A nanobody against a bacterial OmpR/PhoB-type domain

Our starting design is a nanobody that sits against the helices and loops of its target, a bacterial OmpR/PhoB-type domain-containing protein. All the structures here, and all the effects on binding, are predicted by computation rather than measured.

Target: MPVSPKEILLLELLLRHRGDVLSRTFIADKVWDMTFDCDSNLVDVNIRRLRQKIDDPFPRKLIHTIRGRGYVIE

Starting nanobody: QVQLQESGGGLVQAGGSLRLSCAASGSVSYIIKAGWYRQAPGKEREFVATIDLLGSTDYADSVKGRFTISRDNAKNTVYLQMNSLKPEDTAVYYCAVAAVVTDGTLYIATYWGQGTQVTVSS

The two are predicted to dock like this:
């Protein structure tokens, strides 16, 4: 099976849950299969990398940060 | 290896229309977001229009109502229909595409076209 890069898994997870704010813990579990002590830096770093490719070149963002809650594609 | 081929530019009289195309060739799986930018001589590149994979569009105020961005996912091609052209629209037009690409593995990358000249004479 081909291994998808984490950025693609992130994008597809957010799209699958379109309209739902996903917490860092939920994302870490689904993309990295991590448990209670998830590294929130890991999620944030990979969201930043994804944004650098798909949001930063364009004025309208696809991925939104909801402070204190997580990330969403609306 | 992804290449963007822009076409449809040229010389047109004021009030006329042009349709720009930006075809993404190579190992593109799908386009996440695309847009058009333009740069007139001696000016900074400016945003014109954008479209995402959900169909949401946005336009610079200077082109609203005259330009329409669209996409054909089967052809991995993005279009800019430019109507009611004015001399102020004269510029090199660039497409930008963020896409999921396959080249041994899947990844996301952003590409820019080489530019196509649009000249609107009065």
């Amino acid at each position: 099976m081909p291994v998808s890069p984490k950025e693609i898994l992130l994008l597809e997870l957010l799209l699958r849950h379109r309209g739902d704010v996903l917490s860092r813990t939920f994302i870490a579990d689904k993309v990295w299969d991590m448990t209670f002590d998830c590294d929130s830096n890991l999620v944030d770093v990979n969201i930043r990398r994804l944004r650098q490719k798909i949001d930063d070149p364009f004025p309208r963002k696809l991925i939104h940060t909801i402070r204190g809650r997580g990330y969403v594609i609306e | 290896q992804v290449q963007l081929q822009e076409s449809g530019g040229g010389l047109v009289q004021a009030g006329g229309s042009l349709r720009l195309s930006c075809a993404a060739s190579g190992s593109v799986s799908y386009i996440i977001k695309a847009g058009w930018y333009r740069q007139a001589p001696g000016k900074e590149r400016e945003f014109v229009a954008t479209i995402d994979l959900l169909g949401s569009t946005d336009y610079a105020d200077s082109v609203k109502g005259r330009f329409t961005i669209s996409r054909d996912n089967a052809k991995n091609t993005v279009y800019l229909q430019m109507n009611s052209l004015k001399p102020e629209d004269t510029a090199v037009y660039y497409c930008a595409v963020a896409a999921v690409v396959t080249d041994g593995t899947l990844y996301i990358a952003t590409y820019w076209g080489q530019g196509t000249q649009v000249t609107v004479s009065s």

Residues are numbered sequentially along each chain, without an antibody numbering scheme. The binder's CDR3 lies across the target's helical residues Glu7, Ile8, Lys53 and Ile54, while CDR2 covers target Leu15, Arg18 and Leu62. From CDR1, Ile32 rests on target Leu11 and Ile54, and Lys33 reaches target Asp55. Framework residues Tyr37 and Phe47 meet the target loop at Pro57 and Pro59. Each step edits the best design so far, the incumbent, and is judged against it.

Step 1. Thr110Glu, in CDR3, is strongly disfavored by the calculation. The threonine hydrogen-bonds to the backbone of target Lys53 and leans on Pro57. With glutamate there is no reliable bound structure to inspect, but a charged group is plausibly a poor neighbor for a proline ring and backbone carbonyls.

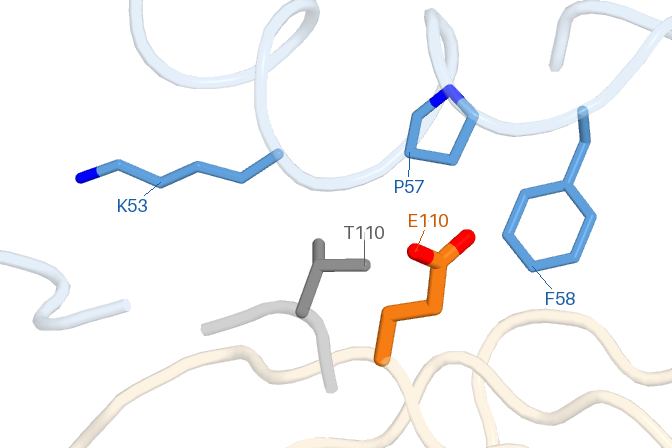
Thr110Glu beside target Lys53, Pro57 and Phe58, with the old side chain in gray, the new one in orange and target residues in blue. These views use one predicted model apiece and draw its polar contacts as dashes; a bond that most other predictions lack is treated as absent in the text.

Step 2. Tyr30Glu, in CDR1, leaves the calculation essentially indifferent. The tyrosine only grazes target Leu11 and Glu12, and the glutamate makes no lasting contact, so this position probably contributes little. The incumbent keeps its tyrosine.

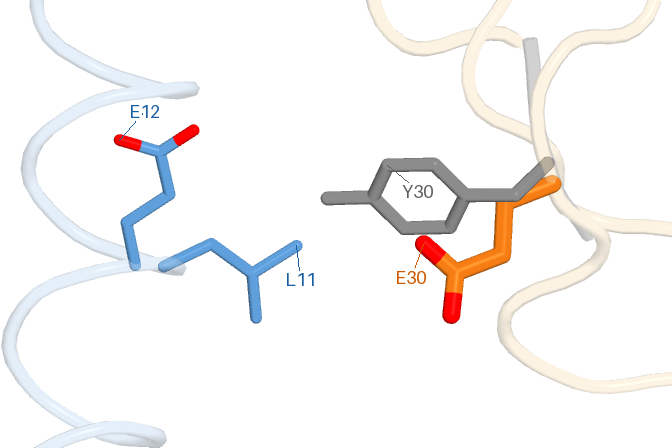
Tyr30Glu near target Leu11 and Glu12.

Step 3. We pair Asp58Arg in CDR2 with Ile108Leu in CDR3, and the calculation disfavors the result heavily. Binder Asp58 just brushes target Arg60, while Ile108 lies against Glu7, Ile8 and Lys53. The variant cannot be placed with confidence. Arginine might repel Arg60, or leucine's different branching might spoil the fit; this step cannot separate the two.

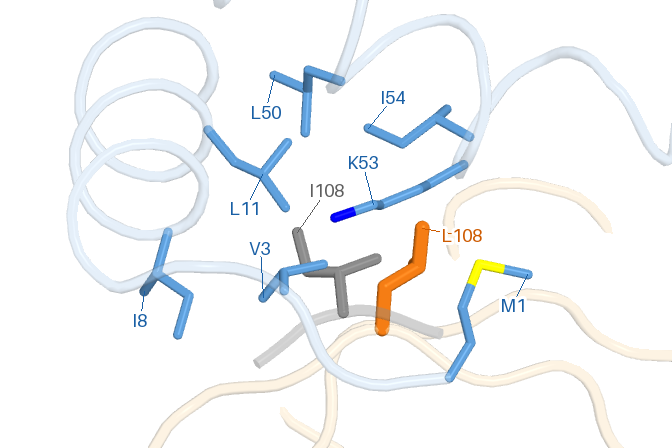
Ile108Leu among target residues including Ile8, Leu11, Leu50, Lys53 and Ile54.

Step 4. Thr110Tyr is disfavored by a wide margin. The threonine's contacts with target Lys53 and Pro57 give way to a complex too uncertain to read. Perhaps the hydroxyl at the far end of the ring finds neither room nor a partner.

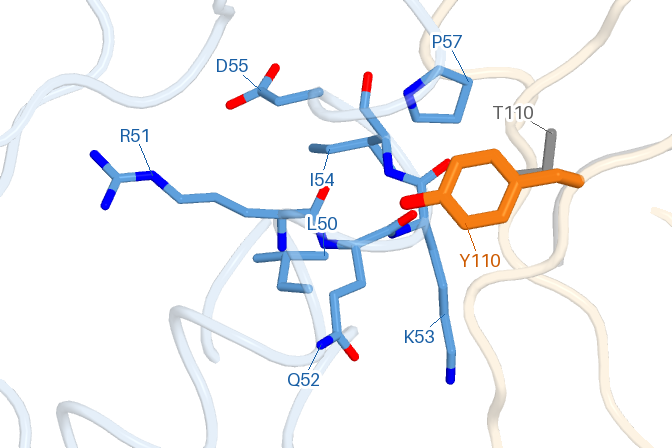
Thr110Tyr laid onto the earlier design's pose, near target Lys53, Ile54, Asp55 and Pro57.

Step 5. Next comes Leu54Arg in CDR2, which the calculation disfavors. The leucine rests on target Arg18 and Leu62. The arginine reaches Glu74 and hydrogen-bonds to its backbone, but it leaves Leu62 and brings its positive charge close to Arg18. Repulsion and lost hydrophobic contact seem to outweigh the new bond.

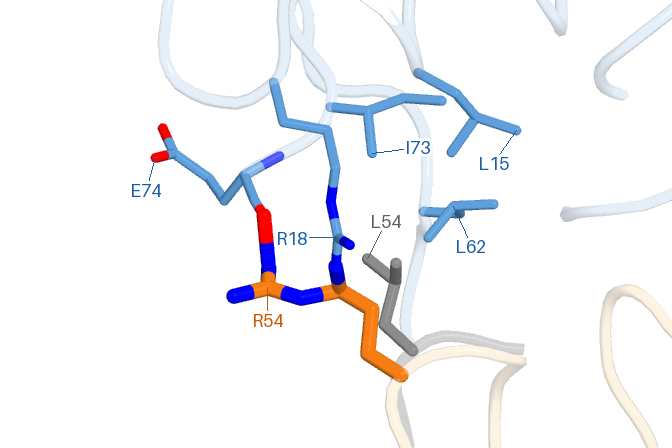
Leu54Arg with target Leu15, Arg18, Leu62, Ile73 and Glu74.

Step 6. The charge reversal Lys33Asp, in CDR1, is sharply disfavored. The lysine hydrogen-bonds to the backbone of target Ile54 and Arg60, forms a salt bridge with Asp55 and lies against Phe58. No dependable binding mode emerges for aspartate. Its short side chain cannot donate those hydrogen bonds, and it would probably be repelled by Asp55.

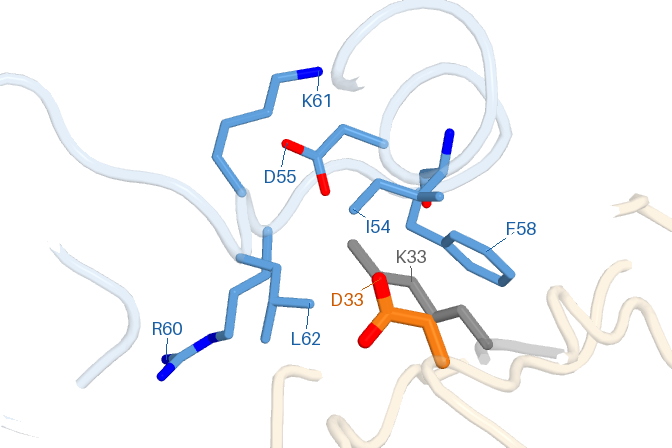
Lys33Asp facing target Ile54, Asp55, Phe58 and Arg60.

Step 7. With Leu53Glu, in CDR2, the calculation comes down hard against the variant. The leucine sits on target Leu15 and Leu62, and the glutamate version finds no convincing placement. Covering those two leucines with a carboxylate would likely strip it of water and offer nothing in return.

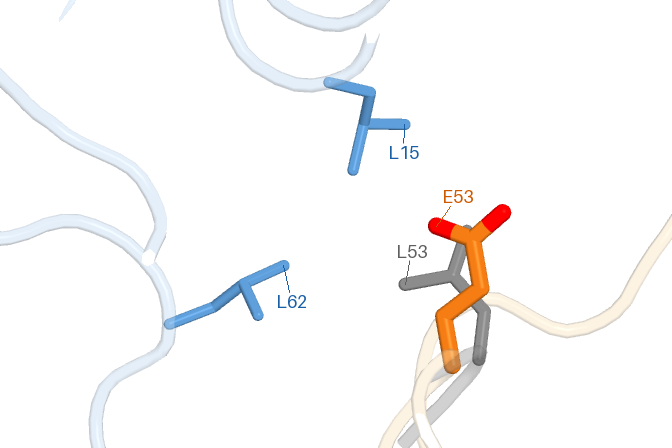
Leu53Glu next to target Leu15 and Leu62.

Step 8. Thr110Trp is strongly disfavored by the calculation. Where threonine meets target Lys53 and Pro57, tryptophan leaves us without a trustworthy complex. Its double ring may be too bulky for this spot.

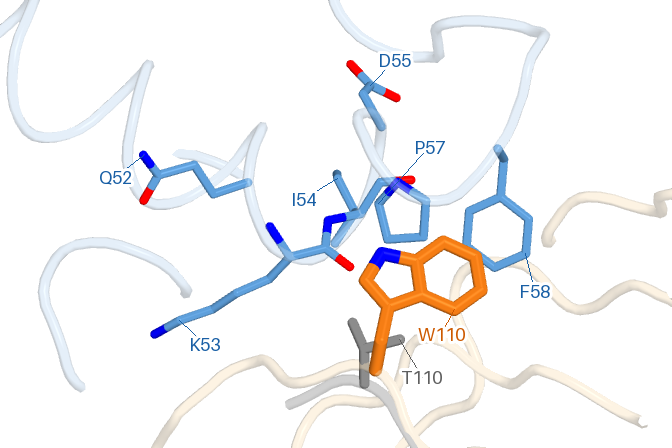
Thr110Trp laid onto the earlier design's pose, near target Lys53, Asp55, Pro57 and Phe58.

Step 9. Thr110Phe is favored by the calculation and becomes the incumbent. The hydrogen bond to target Lys53 disappears, but the ring keeps Pro57 and adds Phe58. So that bond is dispensable, and an aromatic ring suits the nonpolar loop. Given tyrosine and tryptophan, we might infer a tight fit with no allowance for polar atoms or extra bulk, though the contacts alone do not explain so sharp a difference.

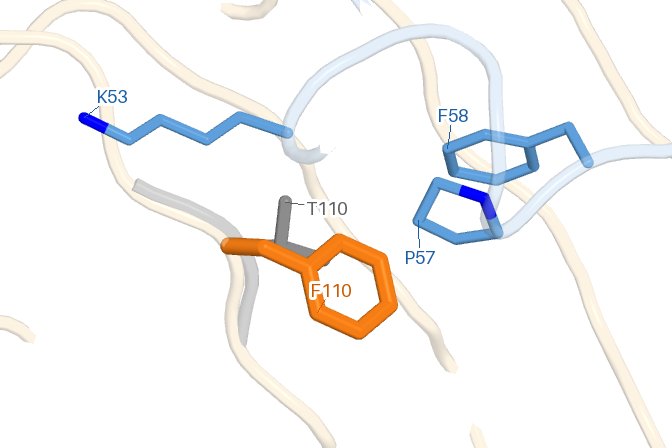
Thr110Phe alongside target Lys53, Pro57 and Phe58.

Step 10. The calculation disfavors Leu53Met. Methionine holds on to target Leu15 but loses the leucine's contact with Leu62. Staying nonpolar costs less than introducing glutamate, yet leucine's branched shape appears better at spanning both partners.

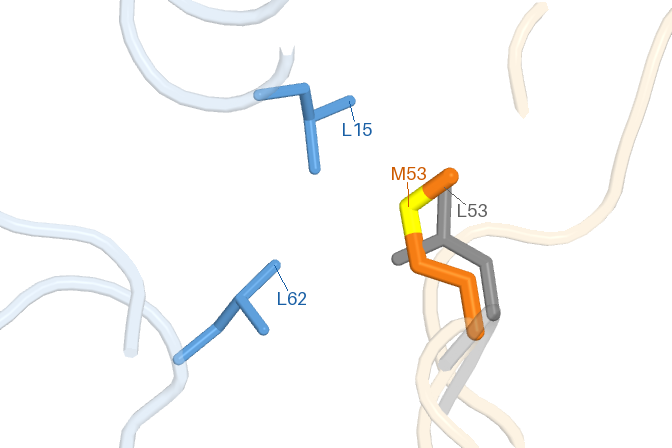
Leu53Met next to target Leu15 and Leu62.

Step 11. Ile108Pro, in CDR3, comes out disfavored. Proline still touches target Glu7, Ile8 and Lys53, and adds Leu50, but the hydrogen bond from the binder's backbone to Lys53 is gone. Proline has no amide hydrogen to donate, which may well account for the setback.

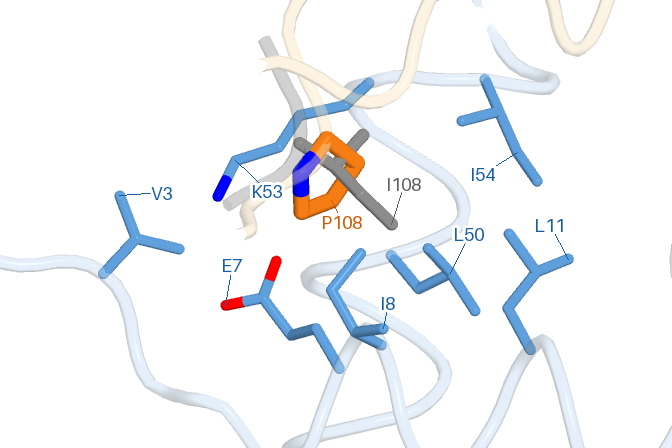
Ile108Pro among target residues including Glu7, Ile8, Leu50 and Lys53.

Step 12. Together, Gly35Arg in CDR1 and Ser56Asp in CDR2 are heavily disfavored. The glycine lies at the edge of contact with target Phe58, and the serine hydrogen-bonds to Arg60. The variant's position on the target is unresolved. Aspartate could in principle pair with Arg60, and arginine may crowd a space that glycine leaves open, but neither edit is tested alone.

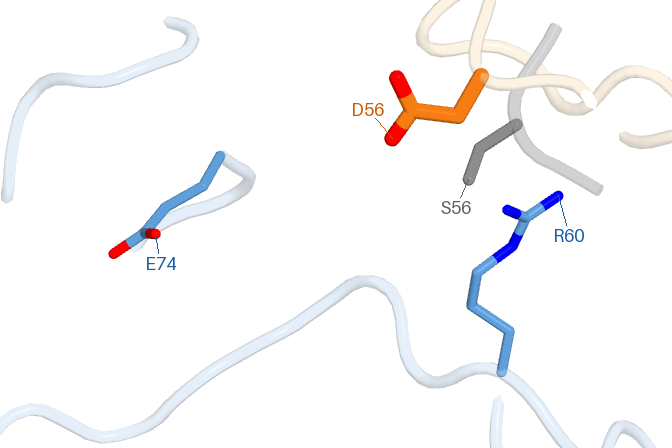
Ser56Asp near target Arg60 and Glu74.

Step 13. The calculation also weighs Lys33Phe with Ser56Trp, and strongly disfavors the pair. Binder Lys33 bonds to target Ile54, Asp55 and Arg60, and Ser56 to Arg60; with the two rings in their place, no credible complex appears. Phenylalanine cannot supply the lysine's hydrogen bonds, and either ring might be too large, so the cause remains open.

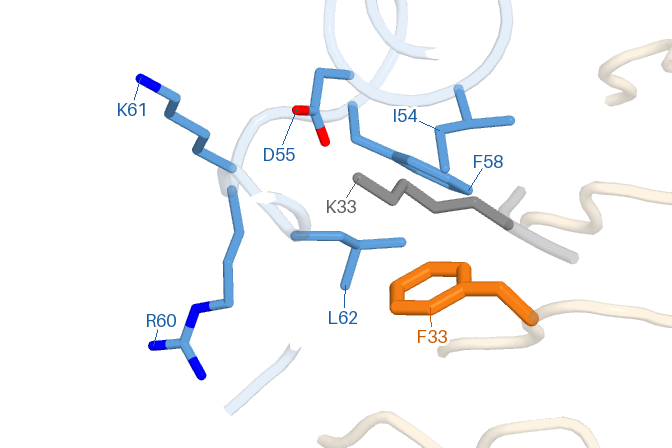
Lys33Phe facing target Ile54, Asp55, Phe58 and Arg60.

Step 14. Tyr30Phe with Lys33Gln, both in CDR1, is favored, and the incumbent takes both edits. Phe30 loses the tyrosine's faint touch on target Leu11 and Glu12. Gln33 gives up the salt bridge with Asp55, but keeps the hydrogen bonds to the Ile54 and Arg60 backbone, stays against Phe58 and adds Leu62. Elsewhere, binder Ala98 gains target Phe58 and Ile108 gains Leu11, while Leu54 slips off Leu62. A neutral donor may be easier to bury than lysine, although we cannot divide the credit between the edits. The salt bridge, at least, is not essential.

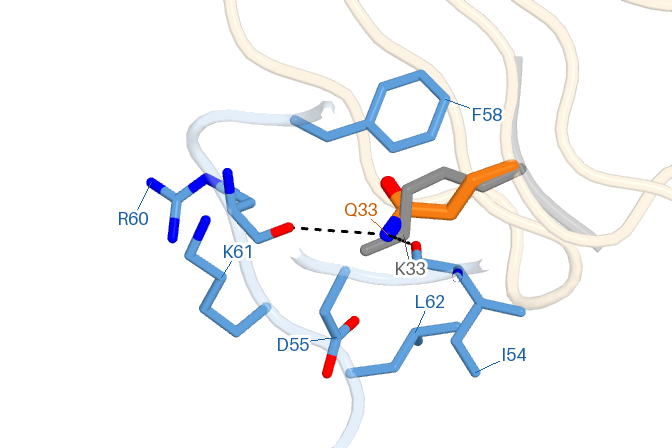
Lys33Gln with target Ile54, Asp55, Phe58, Arg60 and Leu62.

Step 15. For Leu54Phe, the calculation favors the variant, which replaces the incumbent. The leucine by now touches only target Arg18. Phenylalanine keeps that contact, recovers Leu62 and extends to Leu15 and Ile73. A broad, uncharged ring seems to cover this hydrophobic patch without the repulsion that arginine brings.

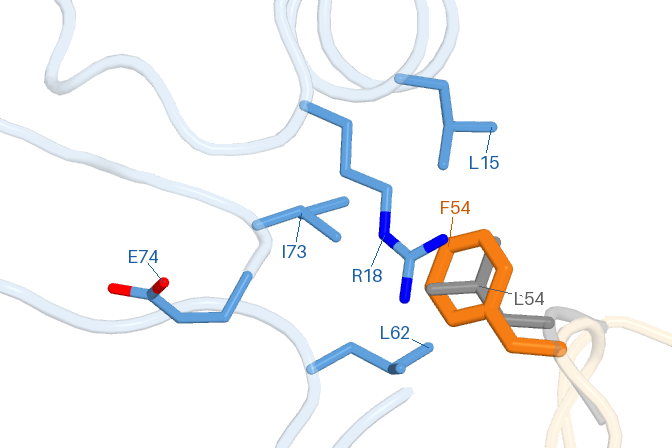
Leu54Phe with target Leu15, Arg18, Leu62 and Ile73.

Step 16. Val100Asp and Gly104Glu, both in CDR3, are strongly disfavored as a pair. The valine rests on target Ile8, which the aspartate scarcely reaches. Position 104 has no persistent contact before or after. Lost hydrophobic cover on Ile8 is a reasonable suspect, but replacing glycine could also change the shape of the loop.

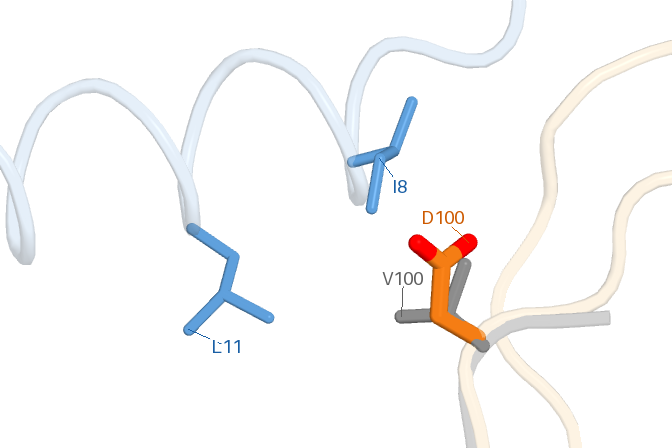
Val100Asp near target Ile8 and Leu11.

The best design overall is the one from step 15, carrying Tyr30Phe, Lys33Gln, Leu54Phe and Thr110Phe. The calculation favors it greatly over the start and is confident of its interface, in which binder Asp52 also forms a salt bridge with target Arg60 and touches Leu62.

Final nanobody: QVQLQESGGGLVQAGGSLRLSCAASGSVSFIIQAGWYRQAPGKEREFVATIDLFGSTDYADSVKGRFTISRDNAKNTVYLQMNSLKPEDTAVYYCAVAAVVTDGTLYIAFYWGQGTQVTVSS

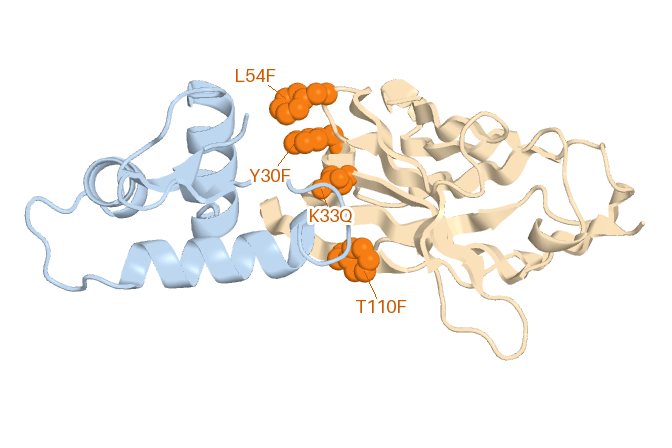
The whole final complex, with the target in pale blue, the binder in pale orange and the side chains that differ from the start as orange spheres.

So what does this target want? The predictions favor well-fitted nonpolar side chains in three places. The target patch of Leu15, Leu62 and Ile73, beside Arg18, takes leucine at binder position 53 and phenylalanine at 54. The target's Pro57 and Phe58 take phenylalanine at 110. The helical surface around target Ile8, Leu11 and Ile54 stays covered by binder Ile32, Ala98, Val100, Leu106 and Ile108, with a backbone hydrogen bond from 108 to target Lys53. Among these contacts, binder position 33 appears to need a donor that reaches the backbone of target Ile54 and Arg60, and glutamine serves without a charge. Position 30 seems to matter little.

The predictions argue against acidic side chains at binder positions 33, 53 and 110, a positive charge facing target Arg18, and proline at 108. They also caution against treating similar residues as interchangeable: methionine falls short of leucine at 53, and neither tyrosine nor tryptophan stands in for phenylalanine at 110.